Designing a nanobody against a RelE/ParE family toxin

The target, a bacterial type II toxin-antitoxin system toxin of the RelE/ParE family: MRLEITEPAEKDLADLDKTGRRIKVALDRLLTYPQAVDLKKLQGSPERWRLRVGDWRVILRLDRGQGVLYVLRIRHRREAYR

The starting binder, a nanobody (VHH) of 125 residues: QVQLQESGGGLVQAGGSLRLSCAASGRTISTYAMGWFRKAPGKEREFVAAINWNGGNTYYADSVKGRFAFSRDNAKNTVYLQMNSLKPEDTAVYYCVASELKFFLSNSESLYEYWGQGTQVTVSS

Modelled complex:
């Protein structure tokens, strides 16, 4: 499984300092122990997931055919509506 | 903290081979994902290869696929980049990198916390 950070998510991460590290650790756990992370499948296409890390929401897109997990956005819970 | 030291760079003729080594110190790398990036003059730094924590998966840039082989020896706390069929376009400073994000392969510079100082590879025609 590859992890790719999209340009919007790179910008989101750049502003998060210590919280950014917590998010990276949670992403790493997601592949090996998904029951230990707060993960929810979102409705619609393409296949998307939301990972919760404290007050932050990580929006993910899974491409099963390529074996790639895309980090699309990282939003504060007040902004992660939708 | 992990410290990374590259070696094995140098001057080689086109078609030749080099093996780069990257020795880690300070921490064991047995739980780290590792990678190589390179910077050629006048070009942006580019991804070369990644390997996950146990060596089970590797990922290569299209420009080096089939010519370069990335391996790790966790017992020696060292990773290797075997570079075969070298071309002048491979001329660059090569950087060894490491990430605590051990289960993913990534071509994103932002995921690698630790960077070596680089080793020069020059391929003459």
């Amino acid at each position: 499984m590859r992890l790719e950070i999209t340009e919007p998510a790179e910008k989101d991460l750049a502003d998060l300092d210590k919280t950014g590290r917590r998010i990276k650790v949670a992403l790493d756990r997601l592949l090996t122990y998904p029951q230990a992370v707060d993960l929810k499948k979102l409705q619609g296409s393409p296949e998307r997931w939301r990972l919760r890390v404290g007050d932050w929401r990580v929006i993910l897109r899974l491409d099963r055919g390529q074996g790639v997990l895309y980090v699309l956005r990282i939003r504060h819970r007040r902004e992660a509506y939708r | 903290q992990v410290q990374l030291q590259e070696s094995g760079g140098g001057l080689v003729q086109a078609g030749g081979s080099l093996r780069l080594s990257c020795a880690a110190s300070g921490r064991t790398i047995s739980t780290y994902a590792m990678g190589w990036f390179r910077k050629a003059p006048g070009k942006e730094r580019e991804f070369v290869a990644a390997i996950n924590w146990n060596g089970g998966n590797t990922y290569y840039a299209d420009s080096v696929k089939g010519r370069f082989a990335f391996s790790r020896d966790n017992a020696k706390n060292t990773v290797y980049l075997q570079m075969n069929s070298l071309k002048p376009e491979d001329t660059a400073v090569y950087y060894c990198v490491a990430s605590e994000l051990k289960f993913f392969l990534s071509n994103s510079e932002s995921l690698y916390e630790y960077w070596g100082q680089g080793t020069q590879v020059t391929v003459s025609s």

The site spans the target's opening strand, from Arg2 to Ile5, and a helical surface that includes Glu10, Arg21, Lys24, Leu27, Asp28, Leu31 and Thr32. The starting binder meets it mostly with its CDR3 loop, joined by Tyr59 of CDR2. Residues are numbered sequentially along each chain, with no antibody numbering scheme. All structures and binding outcomes here are computed predictions, and none comes from an assay. Each mutant is built from the running best, initially the starting binder, and compared with it. Edits always refer to binder residues.

1. S110D is predicted to be detrimental to binding, relative to the running best. The binder's Ser110 hydrogen-bonds to the target's Glu10 and makes a backbone hydrogen bond with the target's Lys24. The mutant has no reliable pose, so its contacts cannot be read. Aspartate replaces a hydroxyl that can donate to Glu10 with a carboxylate that would probably repel it. Serine stays.

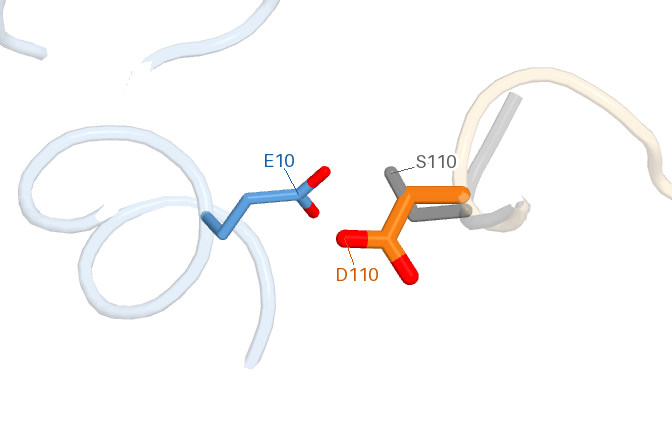
S110D overlaid on the earlier pose near the target's Glu10, with the old side chain gray, the new one orange and target residues blue. Here and below, any dashes link polar atoms that lie close in one sampled model; a bond that most other predictions lack is treated as absent in the text.

2. After L101R + F104V, the binder is expected to bind more loosely. Its Leu101 lies against the target's Lys24 and Asp28, while its Phe104 covers a largely hydrophobic patch formed by the target's Met1, Leu3, Leu27, Asp28, Leu31 and Leu69. The mutant cannot be placed with confidence. Arginine brings positive charge near Lys24 and valine offers much less surface to the patch, so either could be responsible. Neither edit is kept.

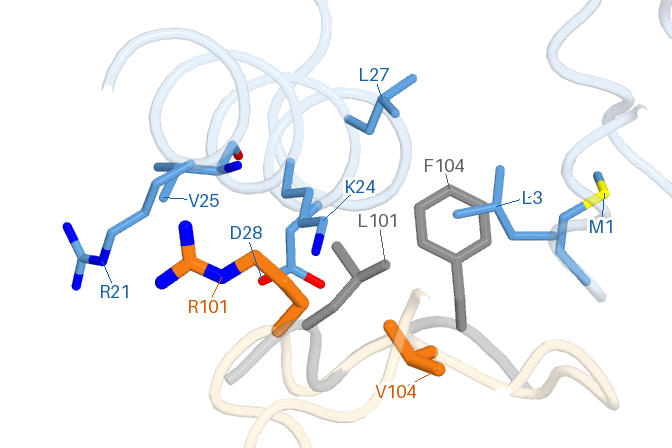
L101R + F104V overlaid on the earlier pose, among target residues including Leu3, Lys24, Leu27 and Asp28.

3. Our model estimates that Y59K diminishes binding. The binder's Tyr59 both rests on and hydrogen-bonds to the target's Arg2, and with lysine no convincing pose emerges. An aromatic ring is a good partner for arginine, whereas lysine plausibly sets one positive charge against another. Tyrosine is retained.

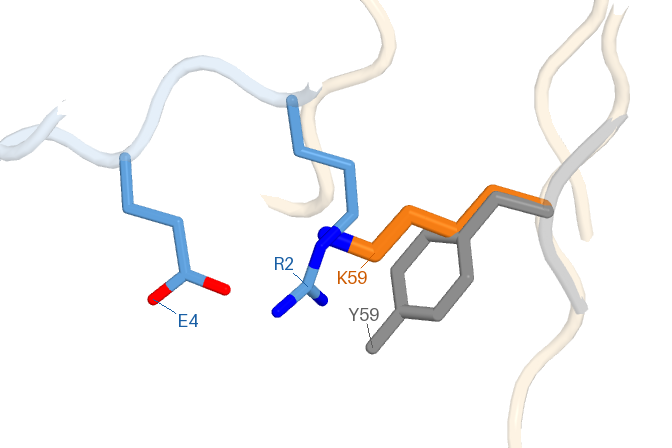
Y59K overlaid on the earlier pose, beside the target's Arg2 and Glu4.

4. F104I + N107P is predicted to be a large improvement. The binder's Ile104 touches less of the patch than phenylalanine does, keeping the target's Asp28 and Leu31, but gains a backbone hydrogen bond to Asp28. Pro107 sits against the target's Glu4, which asparagine only grazes. Nearby, the binder's Ser108 trades its hydrogen bond to Glu10 for one to the backbone of the target's Ile5, and the binder's Leu111 leaves the target's Leu3. A smaller side chain may let the loop settle closer, and proline may stiffen it, but their contributions cannot be separated. This mutant becomes the running best.

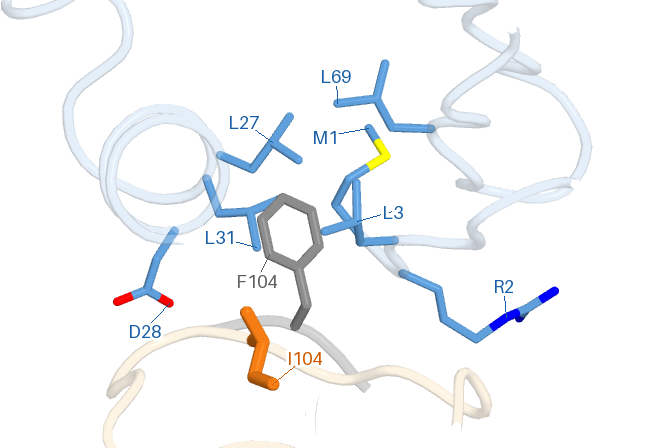
F104I, with target residues including Met1, Leu3, Leu27, Asp28, Leu31 and Leu69.

5. I104F + L111D is, by prediction, strongly detrimental relative to the running best. It removes the binder's Ile104 from the target's Asp28 and Leu31, and its Leu111 from the target's Ile5 and Lys24, and no dependable pose remains. Phenylalanine at 104 is compatible with a pose in the starting binder, which casts suspicion on placing a charged aspartate against hydrophobic Ile5. Still, the reversal may cost something too. Both edits are dropped.

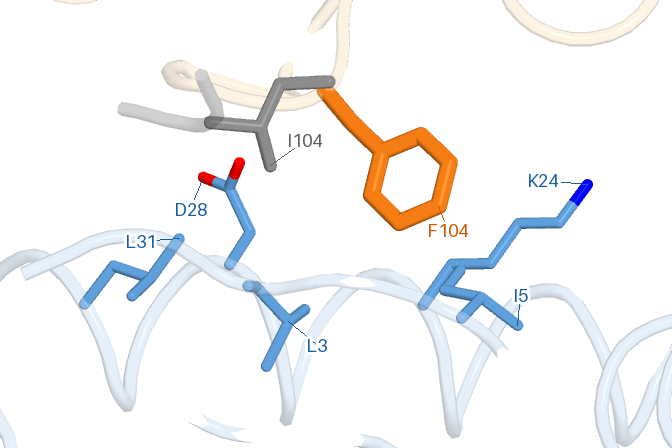
I104F, with the target's Leu3, Ile5, Lys24, Asp28 and Leu31.

6. After F103T + L105H, the binder is expected to bind far more loosely. Its Phe103 lies on the target's Asp28 and Thr32 and makes a backbone hydrogen bond to Asp28. Its Leu105 pairs backbone to backbone with the target's Leu3. The mutant's placement is uncertain. Threonine gives up a broad ring and histidine makes a nonpolar position more polar, and either might unsettle the backbone bonds. The running best stands.

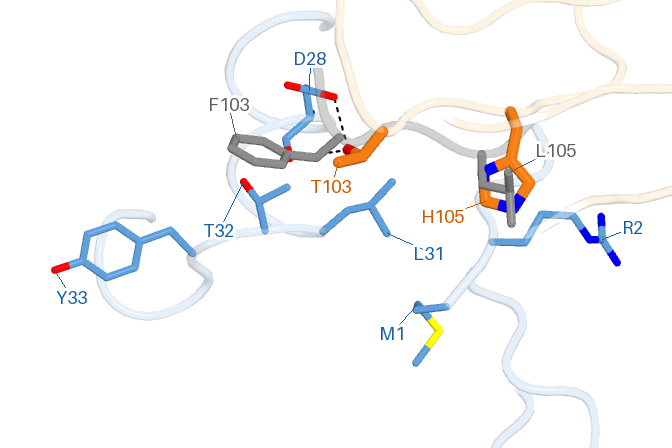
F103T + L105H, with target residues including Arg2, Asp28, Leu31 and Thr32.

7. The model estimates that Y59R + S108V sharply diminishes binding. In the running best, the binder's Tyr59 rests on the target's Arg2, and Ser108 both touches the target's Ile5 and hydrogen-bonds to its backbone. No trustworthy pose is found for the mutant. Arginine at 59 could suffer the same repulsion proposed for lysine, while valine adds bulk and has no hydroxyl to offer the strand. The pair is discarded.

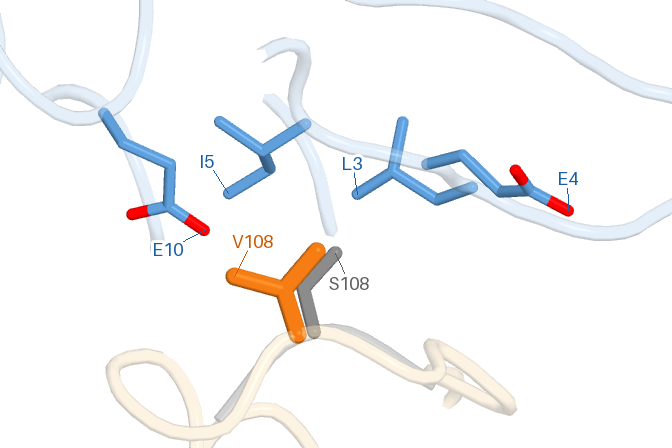
S108V overlaid on the earlier pose, near the target's Leu3, Glu4, Ile5 and Glu10.

8. L105F + S106N is predicted to be a major setback. The binder's Leu105 and Ser106 both hydrogen-bond to the backbone of the target's Leu3, fastening the loop to the strand edge. The mutant has no well-defined pose. Such bonds require a close approach, which either larger side chain might obstruct, although this pair cannot tell us which. Both original residues stay.

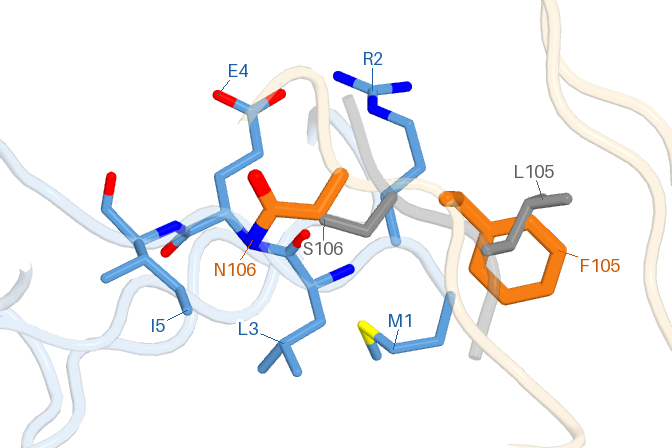
L105F + S106N overlaid on the earlier pose, along the target's Met1 to Ile5.

9. L101S is expected to be highly detrimental to binding, relative to the running best. The binder's Leu101 now lies across the target's Lys24, Val25 and Asp28, and serine leaves the complex without a reliable pose. Charged residues have nonpolar carbon stems, which here combine with Val25 to make a surface that leucine can cover. Serine is probably too short and polar to do so, and is not kept.

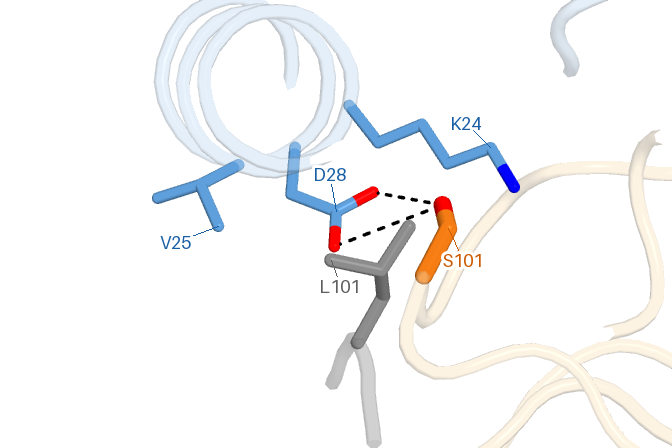
L101S, with the target's Lys24, Val25 and Asp28.

10. After W53G + L111I, the binder is predicted to bind tighter. Its position 53, in CDR2, makes no consistent target contact as either tryptophan or glycine. Ile111 keeps leucine's contact with the target's Ile5 but loses the one with Lys24, while the binder's Ile104 now reaches the target's Leu3. Slightly different hydrophobic packing may help, but an indirect effect of removing tryptophan is also possible. Both edits pass into the new running best.

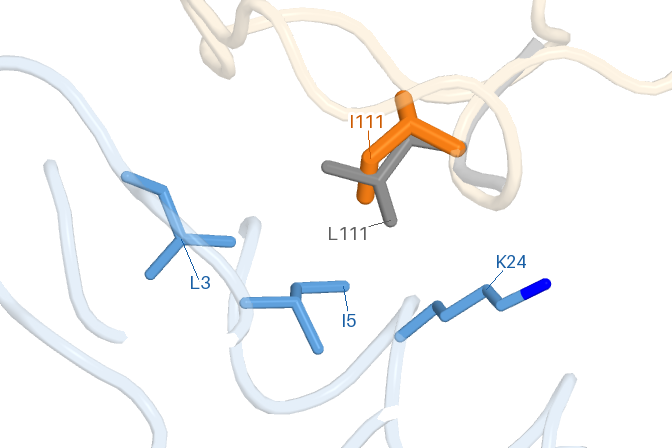
L111I, with the target's Leu3, Ile5 and Lys24.

11. Our model estimates that L101H greatly diminishes binding. The binder's His101 touches the same target residues as leucine does: Lys24, Val25 and Asp28. Elsewhere, the binder's Tyr59 loses a hydrogen bond to the target's Arg2, and its Phe103 loses contact with the target's Tyr33. The local contacts do not explain so large a change, though a flat, polar ring may fit less well and shift the binder. Touching the same residues need not mean fitting them equally well. Leucine stays.

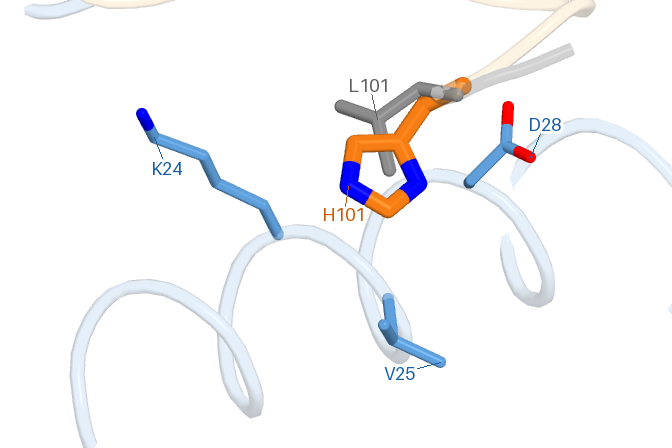
L101H, with the target's Lys24, Val25 and Asp28.

12. L105F, this time alone, is predicted to be a large setback. In the running best, the binder's Leu105 leans on the target's Arg2 as well as pairing with the backbone of Leu3. With phenylalanine, the model cannot settle on a pose. The ring may crowd the strand edge, which suggests that side-chain shape matters even where the hydrogen bond belongs to the backbone. It may also account for mutant 8 without any harm from S106N. The edit is rejected.

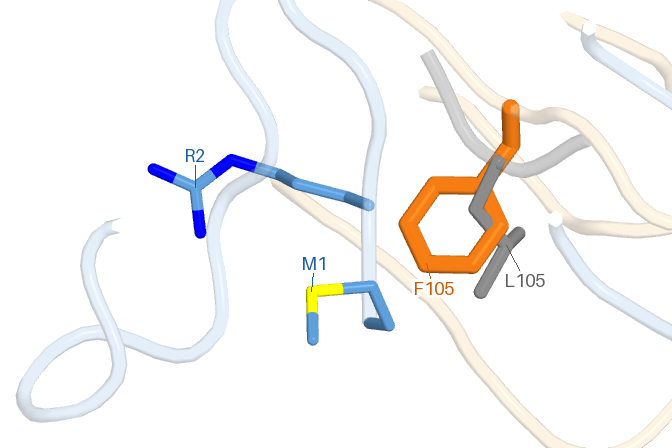
L105F, beside the target's Met1 and Arg2.

13. I104N is computed to be strongly detrimental to binding, relative to the running best. The binder's Ile104 nestles against the target's Leu3, Asp28 and Leu31, with its backbone bonded to Asp28. The mutant yields no credible pose. Asparagine is similar in size but polar, and burying its amide among leucines is probably costly. Both residues that give a pose here, phenylalanine and isoleucine, are hydrophobic. Isoleucine remains.

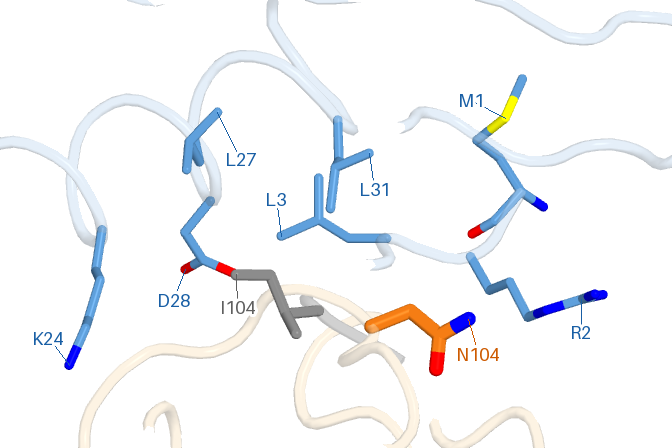
I104N overlaid on the earlier pose, among target residues including Leu3, Leu27, Asp28 and Leu31.

14. After S99N, the binder is expected to bind tighter. Its Ser99, near the beginning of CDR3, has no lasting contact with the target, and Asn99 only brushes the target's Lys24. So faint a contact does not really explain the gain, and asparagine may instead support the shape of the loop. This mutant becomes the running best.

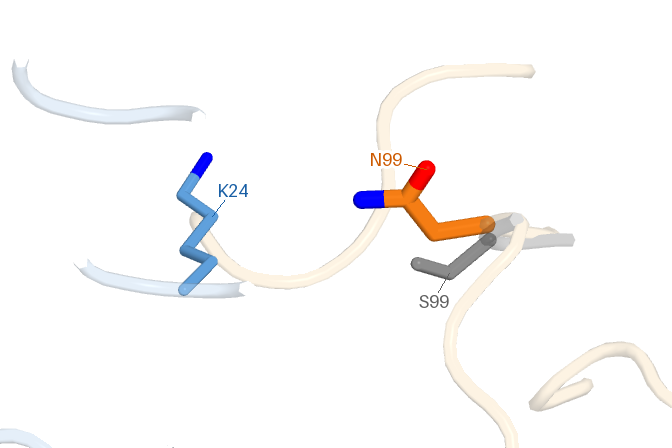
S99N, near the target's Lys24.

15. The model estimates that Y59R + L105T severely diminishes binding. The edits replace the binder's Tyr59, which lies on the target's Arg2, and Leu105, which pairs with the backbone of the target's Leu3. No confident placement results. Positive charge beside Arg2 is again a suspect, but threonine is shorter and more polar than leucine and could also disturb the pairing. Neither edit is carried forward.

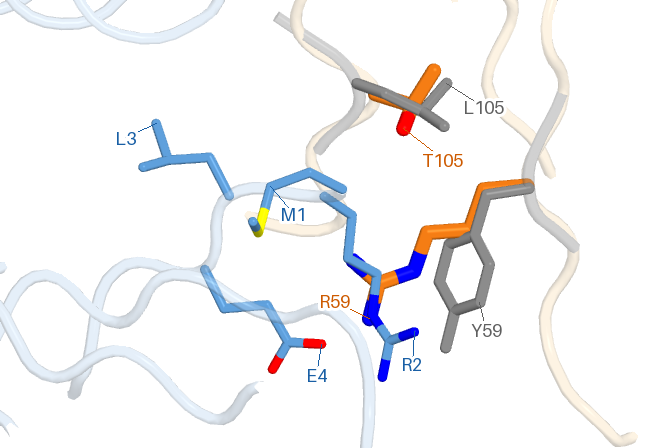
Y59R + L105T overlaid on the earlier pose, along the target's Met1 to Glu4.

16. S106R + S110R is predicted to be a major setback. The binder's Ser106 touches the target's Leu3 and hydrogen-bonds to its backbone, while Ser110 keeps its bonds to the target's Glu10 and Lys24. The mutant lacks a dependable pose. Both serines sit close against the target, where a long arginine may find no room, and either edit might suffice. The serines are retained.

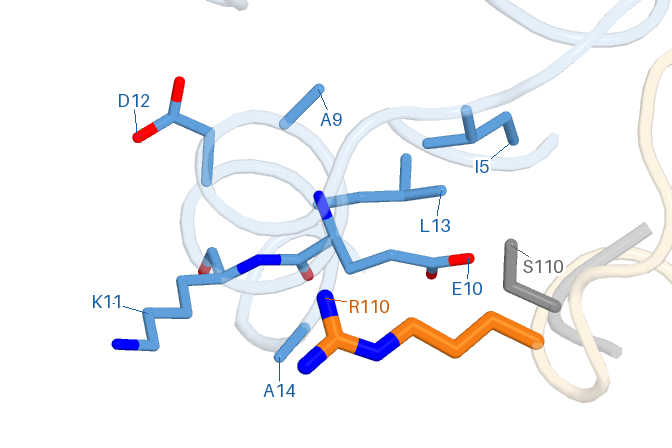
S110R overlaid on the earlier pose, near the target's Ile5 and Ala9 to Ala14.

17. S110R by itself is predicted to be very detrimental to binding, relative to the running best. Arginine could in principle turn the hydrogen bond between the binder's Ser110 and the target's Glu10 into a salt bridge, yet no reliable pose appears. Since both aspartate and arginine fare worse than serine, charge matching is not the whole story. The position probably needs a small side chain that can donate a hydrogen bond. The running best is unchanged.

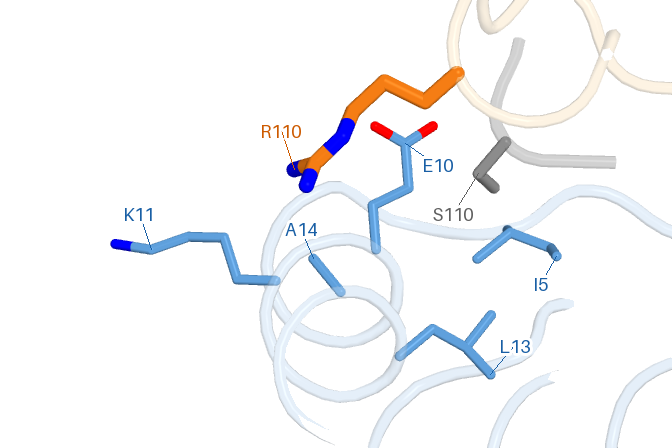
S110R, with the target's Ile5, Glu10, Lys11, Leu13 and Ala14.

The best design overall is mutant 14, which carries W53G + S99N + F104I + N107P + L111I. It has a confidently modelled interface and is predicted to bind far better than the starting binder.

Its sequence: QVQLQESGGGLVQAGGSLRLSCAASGRTISTYAMGWFRKAPGKEREFVAAINGNGGNTYYADSVKGRFAFSRDNAKNTVYLQMNSLKPEDTAVYYCVANELKFILSPSESIYEYWGQGTQVTVSS

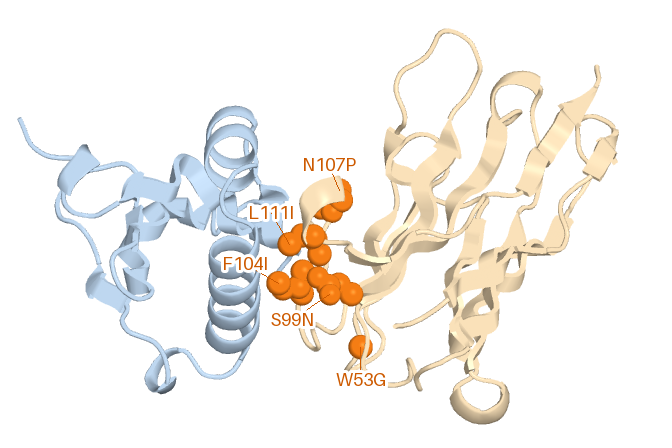
The whole final complex, with the target pale blue, the binder pale orange and side chains that differ from the start shown as orange spheres.

The predictions favor a CDR3 that follows the target's opening strand while also gripping its helical surface. Along the strand, the binder's Leu105 and Ser106 hydrogen-bond to the backbone of Leu3, Pro107 rests on Glu4, and Ser108 and Ile111 meet Ile5. On the helical side, the backbones of the binder's Lys102, Phe103 and Ile104 converge on the target's Asp28, and Ser110 links to Glu10 and Lys24. The target's Arg21 forms a salt bridge with the binder's Glu113, a role held by Glu100 at the start.

Among side chains, the clearest predicted preferences are leucine at binder position 101 over the target's Lys24, Val25 and Asp28, a hydrophobic residue at 104 against Leu3, Leu27 and Leu31, leucine at 105, serine at 110 and tyrosine at 59 against Arg2. Asparagine at 99 helps for unclear reasons. Isoleucine at 104 with proline at 107, and glycine at 53 with isoleucine at 111, are favored as pairs. Phe103, Ser106 and Ser108 are sensible to keep, though none is tested alone. The predictions argue against polar residues at 101 and 104, a bulky ring at 105, either charge at 110 and positive charge at 59.